A methionine at the very start of the chain lies in the binding site of this target, an ASCH domain-containing protein, among hydrophobic strand residues bordered by arginines. The binder is a helical miniprotein of 70 residues. Every structure and outcome here comes from prediction, with nothing measured in the lab.

Target sequence: MILGFSTVFPWGGKEPKFTHFPQKILDGRKIHTARIDEHDRWRPGRIIQFSIGVRTRNYKQFALGRCNRASQLIIDPNKERVSISFGETVYRGAGVLEFAKNDGFDSLEDFWRWFNKPFEGKLIYWTLFENGSVKDE

Starting binder: QLIKFKFEGEADADAAQFLLVSILTAYQEKGRKDVELREQYLSLLDQYKAFAEKNPEYQEDYEDFAGAIQ

Predicted structure:
């Protein structure tokens, strides 16, 4: 199942600000992502095709993995609060920086520009396959 | 010959996606000019479309693969 990633931030204008999300995923700096999931696409065991350029002729897969966890996620920029698994884990104010870095953002400024309105969905975690091969038979 | 896929579960859908990506990668590497690779991709994509119409969780993936061949 395709999981697409942006390579540029939408606020960079003519001078693109690169997300570097593909490299951050490959080297373990980005360990999860937030998605709206109305059709329950993401659950433990789901094969993930990590991709860029989705819906375009520049489509490219850059990694393969398996979803190992998909937690309930609420992000509230007005309260500077992130809640995982119905409040089992909560980040507040400056503490959100740890969550933002694990989500691939270099700063809280970038994180809150990306999540500039309330979000509710899933926090998707994965285990990458080595060399892009599927380890399971 | 055209590839005929049986969609009997999640594993078959994953295998079809891997094949779509493999064909697309080869097509892109040949400068998007190989007619046989394009026809193989479109044939499998049409089968995937029929599957996605019955399985809404795969509809977004179909749209991604459809955009990729444009």
């Amino acid at each position: 199942m395709i999981l697409g990633f942006s390579t540029v931030f939408p606020w960079g204008g003519k001078e693109p600000k690169f997300t570097h999300f593909p490299q951050k995923i490959l080297d373990g700096r980005k360990i999860h992502t937030a998605r709206i999931d109305e059709h329950d696409r993401w659950r433990p065991g789901r094969i993930i095709q990590f991709s860029i350029g989705v819906r375009t002729r520049n489509y490219k897969q850059f990694a393969l993995g398996r979803c190992n966890r998909a937690s309930q996620l609420i992000i509230d920029p007005n309260k500077e609060r992130v809640s995982i698994s119905f409040g089992e884990t909560v980040y507040r104010g400056a503490g959100v920086l740890e969550f933002a870095k694990n989500d691939g953002f270099d700063s809280l400024e970038d994180f809150w520009r990306w999540f500039n309105k309330p979000f509710e969905g899933k926090l998707i975690y994965w285990t990458l396959f080595e060399n892009g091969s599927v380890k399971d038979e | 010959q055209l590839i005929k896929f049986k969609f009997e579960g999640e594993a078959d859908a994953d295998a079809a996606q891997f094949l779509l990506v493999s064909i697309l990668t080869a097509y892109q590497e040949k400068g998007r000019k190989d007619v046989e690779l394009r026809e193989q991709y479109l044939s499998l994509l049409d089968q995937y479309k029929a599957f996605a119409e019955k399985n809404p969780e795969y509809q977004e993936d179909y749209e991604d693969f459809a955009g990729a061949i444009q």

Each variant is built on, and compared with, the best design so far. Mutated residues are the binder's, and the residues they touch are the target's.

## Phe18 and Gln28

In helix 1, Phe18 rests on Ile47 and Leu64, while Gln28 hydrogen-bonds to the backbone of Arg57 and Tyr59. Do Phe18 to Trp and Gln28 to Glu hurt predicted binding? Yes, badly, and no reliable complex emerges. Tryptophan may be too bulky, or glutamate may fail because it cannot donate a hydrogen bond.

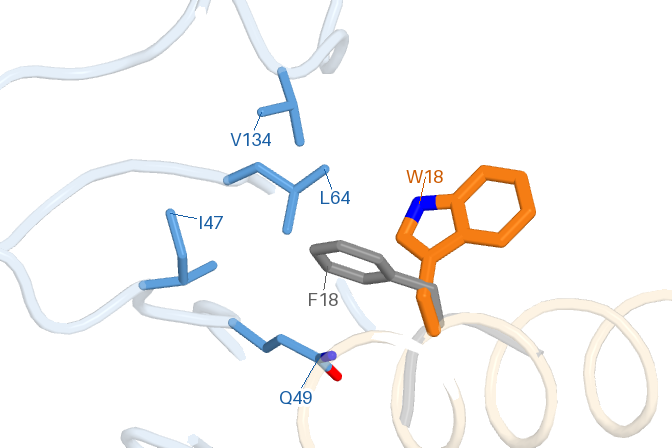
Phe18 to Trp, overlaid on the earlier pose near Ile47 and Leu64, with the old side chain gray, the new one orange and target residues blue. Throughout, dashed lines are the polar contacts of just the one model drawn; the text goes by what most predictions agree on, which may be fewer bonds.

## Leu24, Arg32 and Glu57

Leu24 leans on Tyr59, Arg32 bonds to Arg57's backbone, and Glu57 forms salt bridges with Arg43 and Arg46. Do Leu24 to Ala, Arg32 to Phe and Glu57 to Asp make the modelled binder less effective? Yes, far less. With no trustworthy pose, the blame cannot be divided.

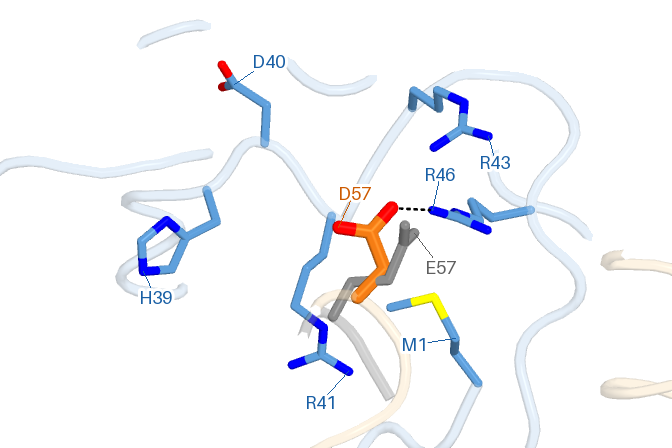
Glu57 to Asp, with the target's Arg41, Arg43 and Arg46.

## Val21, Asp64 and Gly67

Val21 touches Gln61. In helix 3, Asp64 meets Ile2 and pairs with Arg55, while Gly67 skims the Arg55 loop. With Val21 to Asn, Asp64 to Trp and Gly67 to His, is predicted binding better, worse or the same? Much worse. Asparagine adds hydrogen bonds and both rings contact Arg55, but Arg32 loses its backbone bond. The added bulk may push the binder out of position.

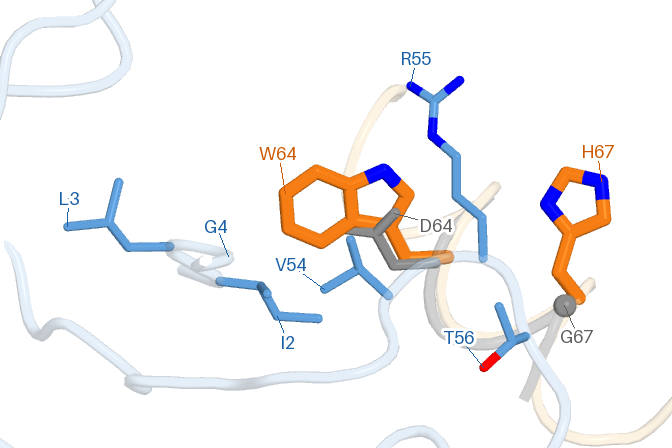
Asp64 to Trp and Gly67 to His, with the target's Ile2, Val54 and Arg55.

## Val21 and Leu24

Val21 sits against Gln61, and Leu24 against Tyr59. True or false: Val21 to Ala with Leu24 to Tyr costs predicted binding? True. Tyrosine reaches Arg57's backbone, but Arg32 lets go of it and alanine hardly reaches the target. The new contacts apparently fail to repay the losses.

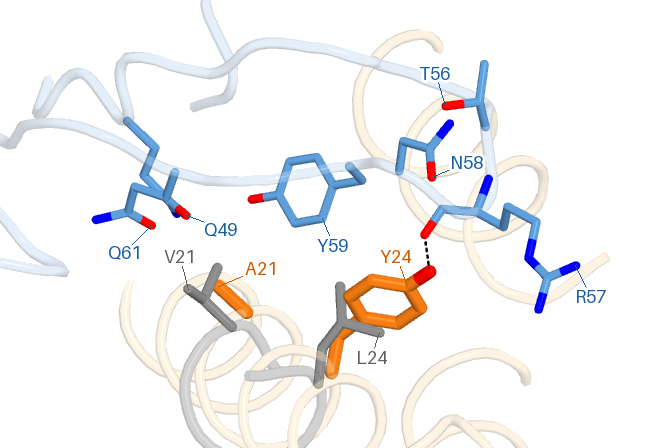
Leu24 to Tyr and Val21 to Ala, with the target's Arg57, Tyr59 and Gln61.

## Tyr58, Glu63 and Phe65

Along helix 3, Tyr58 contacts Met1 and bonds to Arg46, Glu63 pairs with Arg55, and Phe65 covers Ile2. Do Tyr58 to Ser, Glu63 to Ala and Phe65 to Tyr hurt computed binding? Yes, severely, leaving no dependable pose. Losing a ring and a salt bridge while adding a hydroxyl near a hydrophobic residue may be too much.

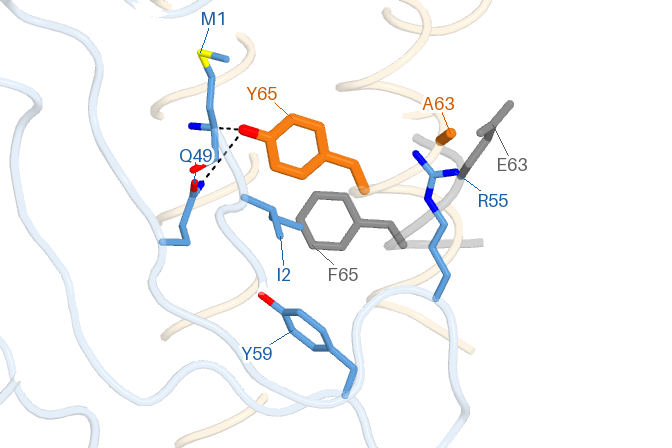
Phe65 to Tyr and Glu63 to Ala, with the target's Ile2 and Arg55.

## Gly67

Gly67 only grazes Arg55, Thr56 and Arg57. Is Gly67 to Ala expected to make the binder less effective? No, more effective, and the mutation is kept. The new methyl group nestles against Arg55. It probably fills a small gap, and alanine also favors a helix more than glycine does.

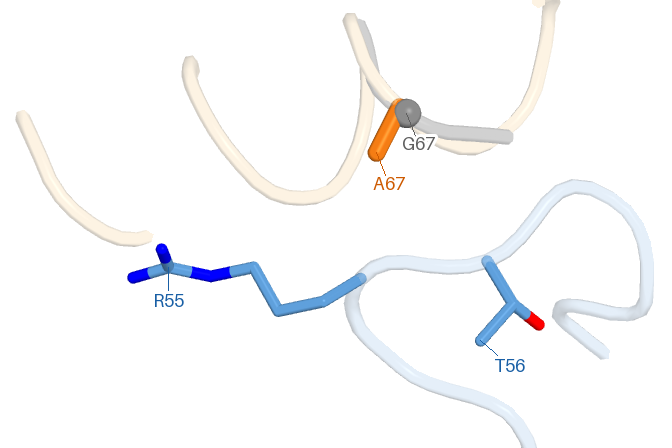
Gly67 to Ala, with the target's Arg55 and Thr56.

## Val21, Gln28 and Gln70

Val21 contacts Gln61, Gln28 holds the backbone of Arg57 and Tyr59, and the backbone of the terminal Gln70 bonds to Arg57. Do Val21 to Gln, Gln28 to His and Gln70 to Glu leave predicted binding better, worse or unchanged? Far worse. Gln21 bonds to Tyr59, but positions 28, 32 and 70 all lose their hydrogen bonds to the Arg57 loop, which likely outweighs that gain.

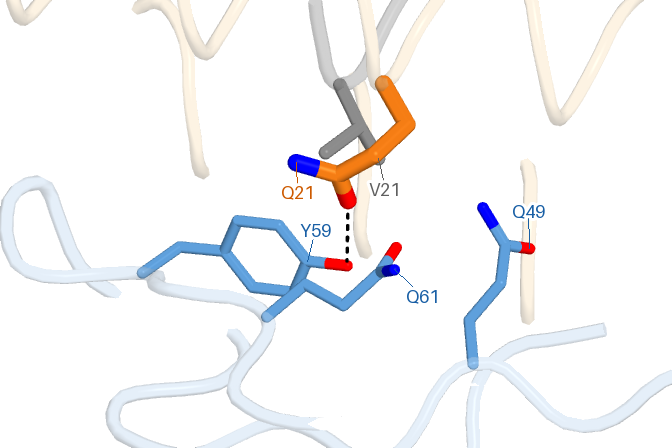
Val21 to Gln, with the target's Gln49, Tyr59 and Gln61.

## Phe65

The ring of Phe65 lies on Ile2. True or false: Phe65 to Ser gives up some modelled binding? True. Serine scarcely reaches Ile2, and the binder's Gln17, Gln28 and Arg32 each lose a bond to the target backbone. The ring seems to seat the wider interface as well as bury hydrophobic surface.

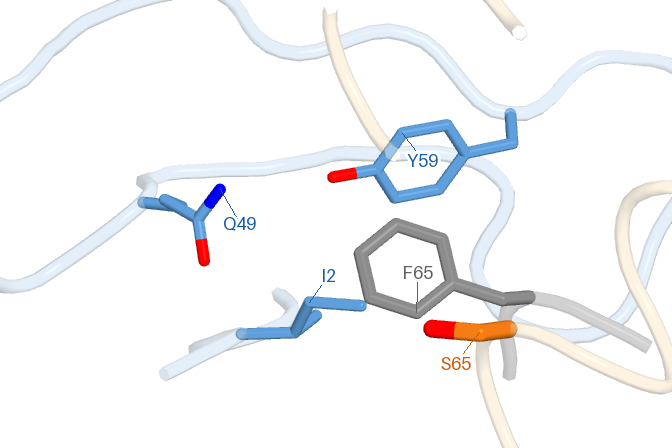
Phe65 to Ser, with the target's Ile2, Gln49 and Tyr59.

## Phe18, Arg32 and Glu60

Phe18 covers Ile47 and Leu64, Arg32 bonds to Arg57's backbone, and Glu60 pairs with Arg41. Do Phe18 to Gln, Arg32 to His and Glu60 to Arg harm predicted binding? Yes. Glutamine bonds to Gln61 but leaves Ile47, histidine drops the backbone bond, and Arg60 brings positive charge near Arg41 and Arg55. Any of these could contribute.

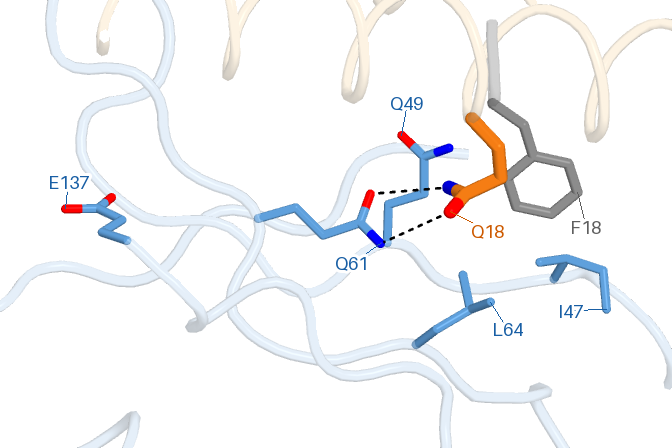
Phe18 to Gln, with the target's Ile47, Gln61 and Leu64.

## Ala68

Ala68, late in helix 3, tucks against Tyr59. Does Ala68 to Glu make the computed binder less effective? Yes, drastically, with no credible pose. Despite the arginines nearby, this spot probably has too little room for a long, charged side chain.

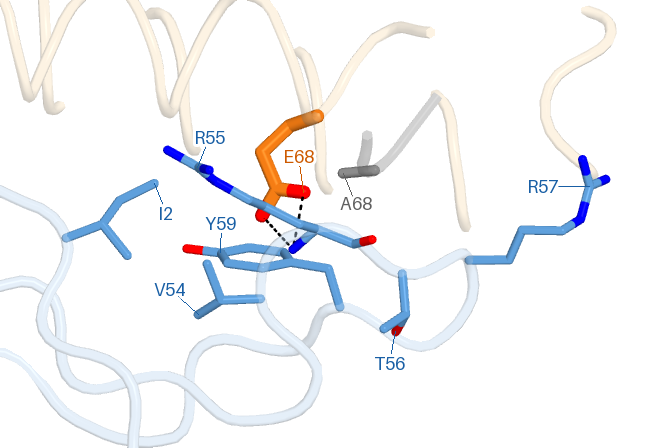
Ala68 to Glu, with the target's Arg55, Arg57 and Tyr59.

## Gln17

Gln17, in helix 1, hydrogen-bonds to Met1's backbone. Is Gln17 to Lys predicted to bind better, worse or the same? Much worse, and the complex becomes uncertain. A positive charge is likely unwelcome beside the start of the target chain, on a face already rich in arginine.

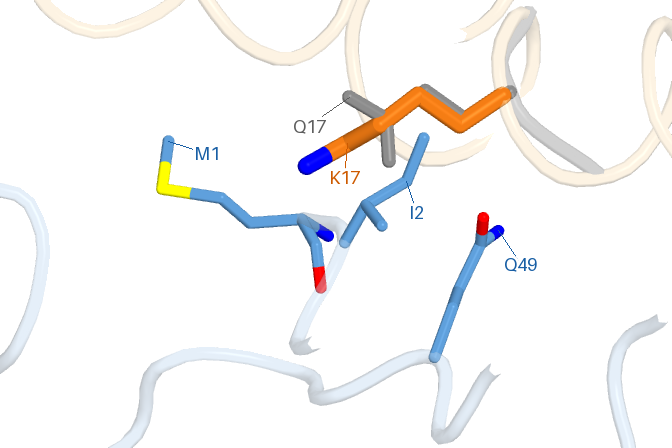
Gln17 to Lys, overlaid on the earlier pose near the target's Met1, Ile2 and Gln49.

## Gln17, Phe18 and Ala67

Gln17 bonds to Met1, Phe18 covers Ile47 and Leu64, and Ala67 touches Arg55. True or false: Gln17 to Glu, Phe18 to Met and Ala67 to Gly cost predicted binding? True, and heavily. Glutamate keeps the backbone bond, but methionine and glycine make only glancing contact. Lost packing is a plausible cause, especially as glycine undoes the earlier gain.

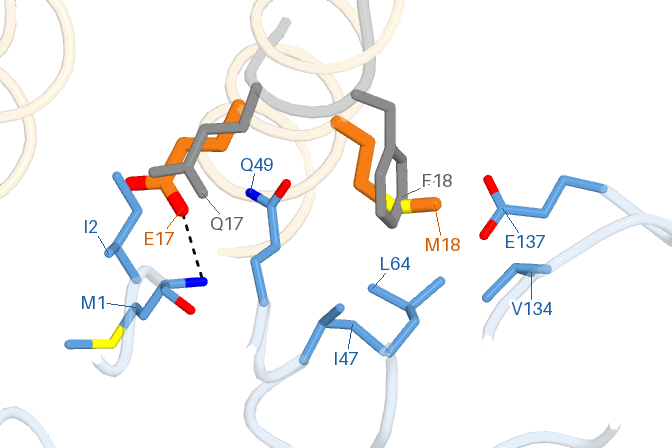
Phe18 to Met and Gln17 to Glu, with the target's Met1, Ile47 and Leu64.

## Glu10, Glu57 and Ala67

Glu10 pairs with Arg43 and Arg46, Glu57 also pairs with Arg46, and Ala67 meets Arg55. Do Glu10 to Tyr, Glu57 to Lys and Ala67 to Asn hurt modelled binding? Yes, greatly, and no convincing pose remains. Removing acids and adding a lysine beside these arginines probably turns attraction into repulsion, though asparagine may share the blame.

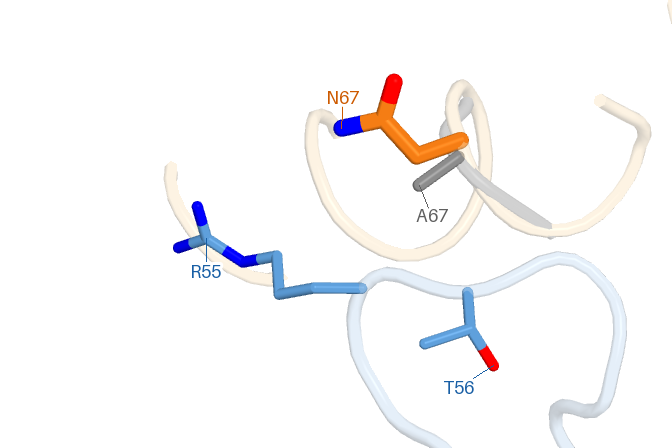
Ala67 to Asn, overlaid on the earlier pose near the target's Arg55 and Thr56.

## Gln17, Ile23 and Asp64

Gln17 bonds to Met1's backbone, Ile23 has no lasting target contact, and Asp64 now just rests on Ile2. Are Gln17 to Met, Ile23 to Leu and Asp64 to Ala expected to make the binder less effective? No, more effective, and all three carry forward. Met17 lies against Met1 and Gln49, Leu23 stays off the interface, and Ala64 only brushes it. Hydrophobic packing at 17 and shedding a charge beside Ile2 may both help, but neither is tested alone.

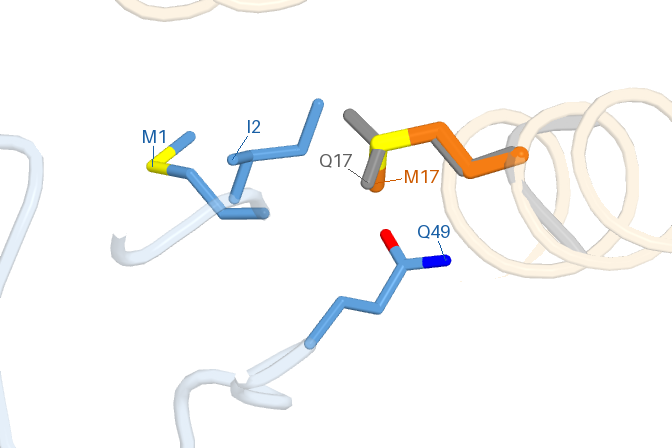
Gln17 to Met, with the target's Met1, Ile2 and Gln49.

## Leu24 and Tyr48

Leu24 leans on Tyr59, while Tyr48 in helix 2 makes no consistent target contact. With Leu24 to Ile and Tyr48 to Phe, is predicted binding better, worse or the same? Better, so both stay. Ile24 hardly meets Tyr59, Phe48 remains off the interface, and the binder's Asp61 loses its packing on Ile2. The contacts do not explain this gain.

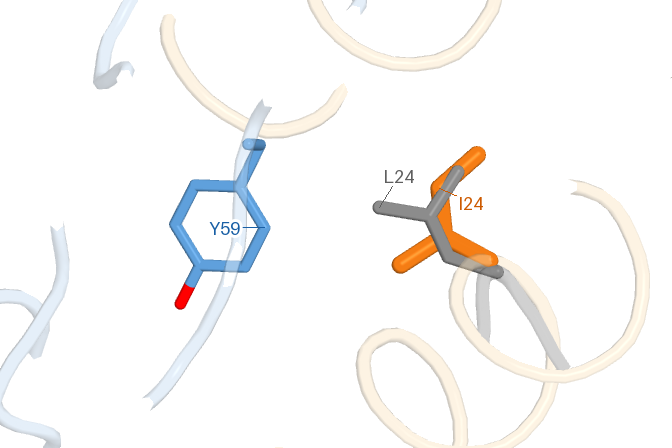
Leu24 to Ile, with the target's Tyr59.

## Glu10, Glu60 and Ala68

Glu10 pairs with Arg43 and Arg46, Glu60 pairs with Arg41, and Ala68 sits against Tyr59. True or false: Glu10 to Lys, Glu60 to Thr and Ala68 to Val cost computed binding? True, by a wide margin, with no reliable pose. Lost salt bridges, charge repulsion and crowding at Tyr59 are all possible causes.

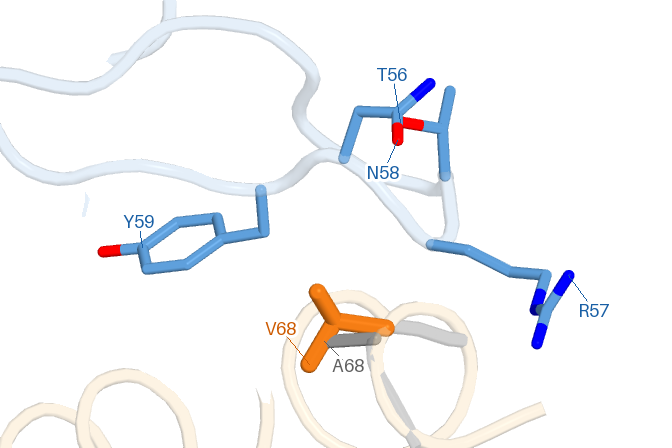
Ala68 to Val, overlaid on the earlier pose near the target's Arg57 and Tyr59.

## What the predictions favor

The best design carries Gln17 to Met, Ile23 to Leu, Leu24 to Ile, Tyr48 to Phe, Asp64 to Ala and Gly67 to Ala. It is predicted to bind far better than the start, with a confidently modelled interface.

Final binder: QLIKFKFEGEADADAAMFLLVSLITAYQEKGRKDVELREQYLSLLDQFKAFAEKNPEYQEDYEAFAAAIQ

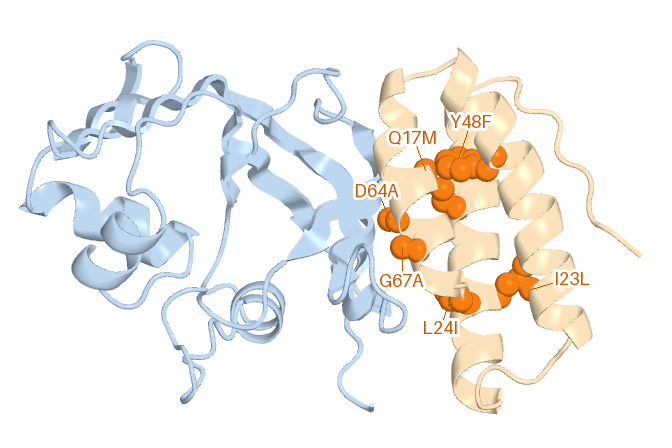
The final complex, with the target pale blue, the binder pale orange and side chains that differ from the start as orange spheres.

The predictions favor hydrophobic cover for the target's strands: the binder's Met17 and Tyr58 on Met1, Phe65 on Ile2, and Phe18 on Ile47 and Leu64. Around this center, the binder's Glu10, Glu60, Asp61 and Glu63 pair with the target's Arg41, Arg43, Arg46 and Arg55, while its Gln28 and Arg32 hydrogen-bond to the backbone of the Arg57 loop. Much of this rests on modelled contacts and grouped mutations.

Single mutations give the clearest guidance. They favor alanine at binder positions 67 and 68, facing the target's Arg55 and Tyr59, and a large hydrophobic side chain at 65. They warn against lysine at 17, glutamate at 68 and serine at 65. More tentatively, avoid putting positive charges in place of the acids, or trading the hold on the target's Arg57 loop for new contacts elsewhere.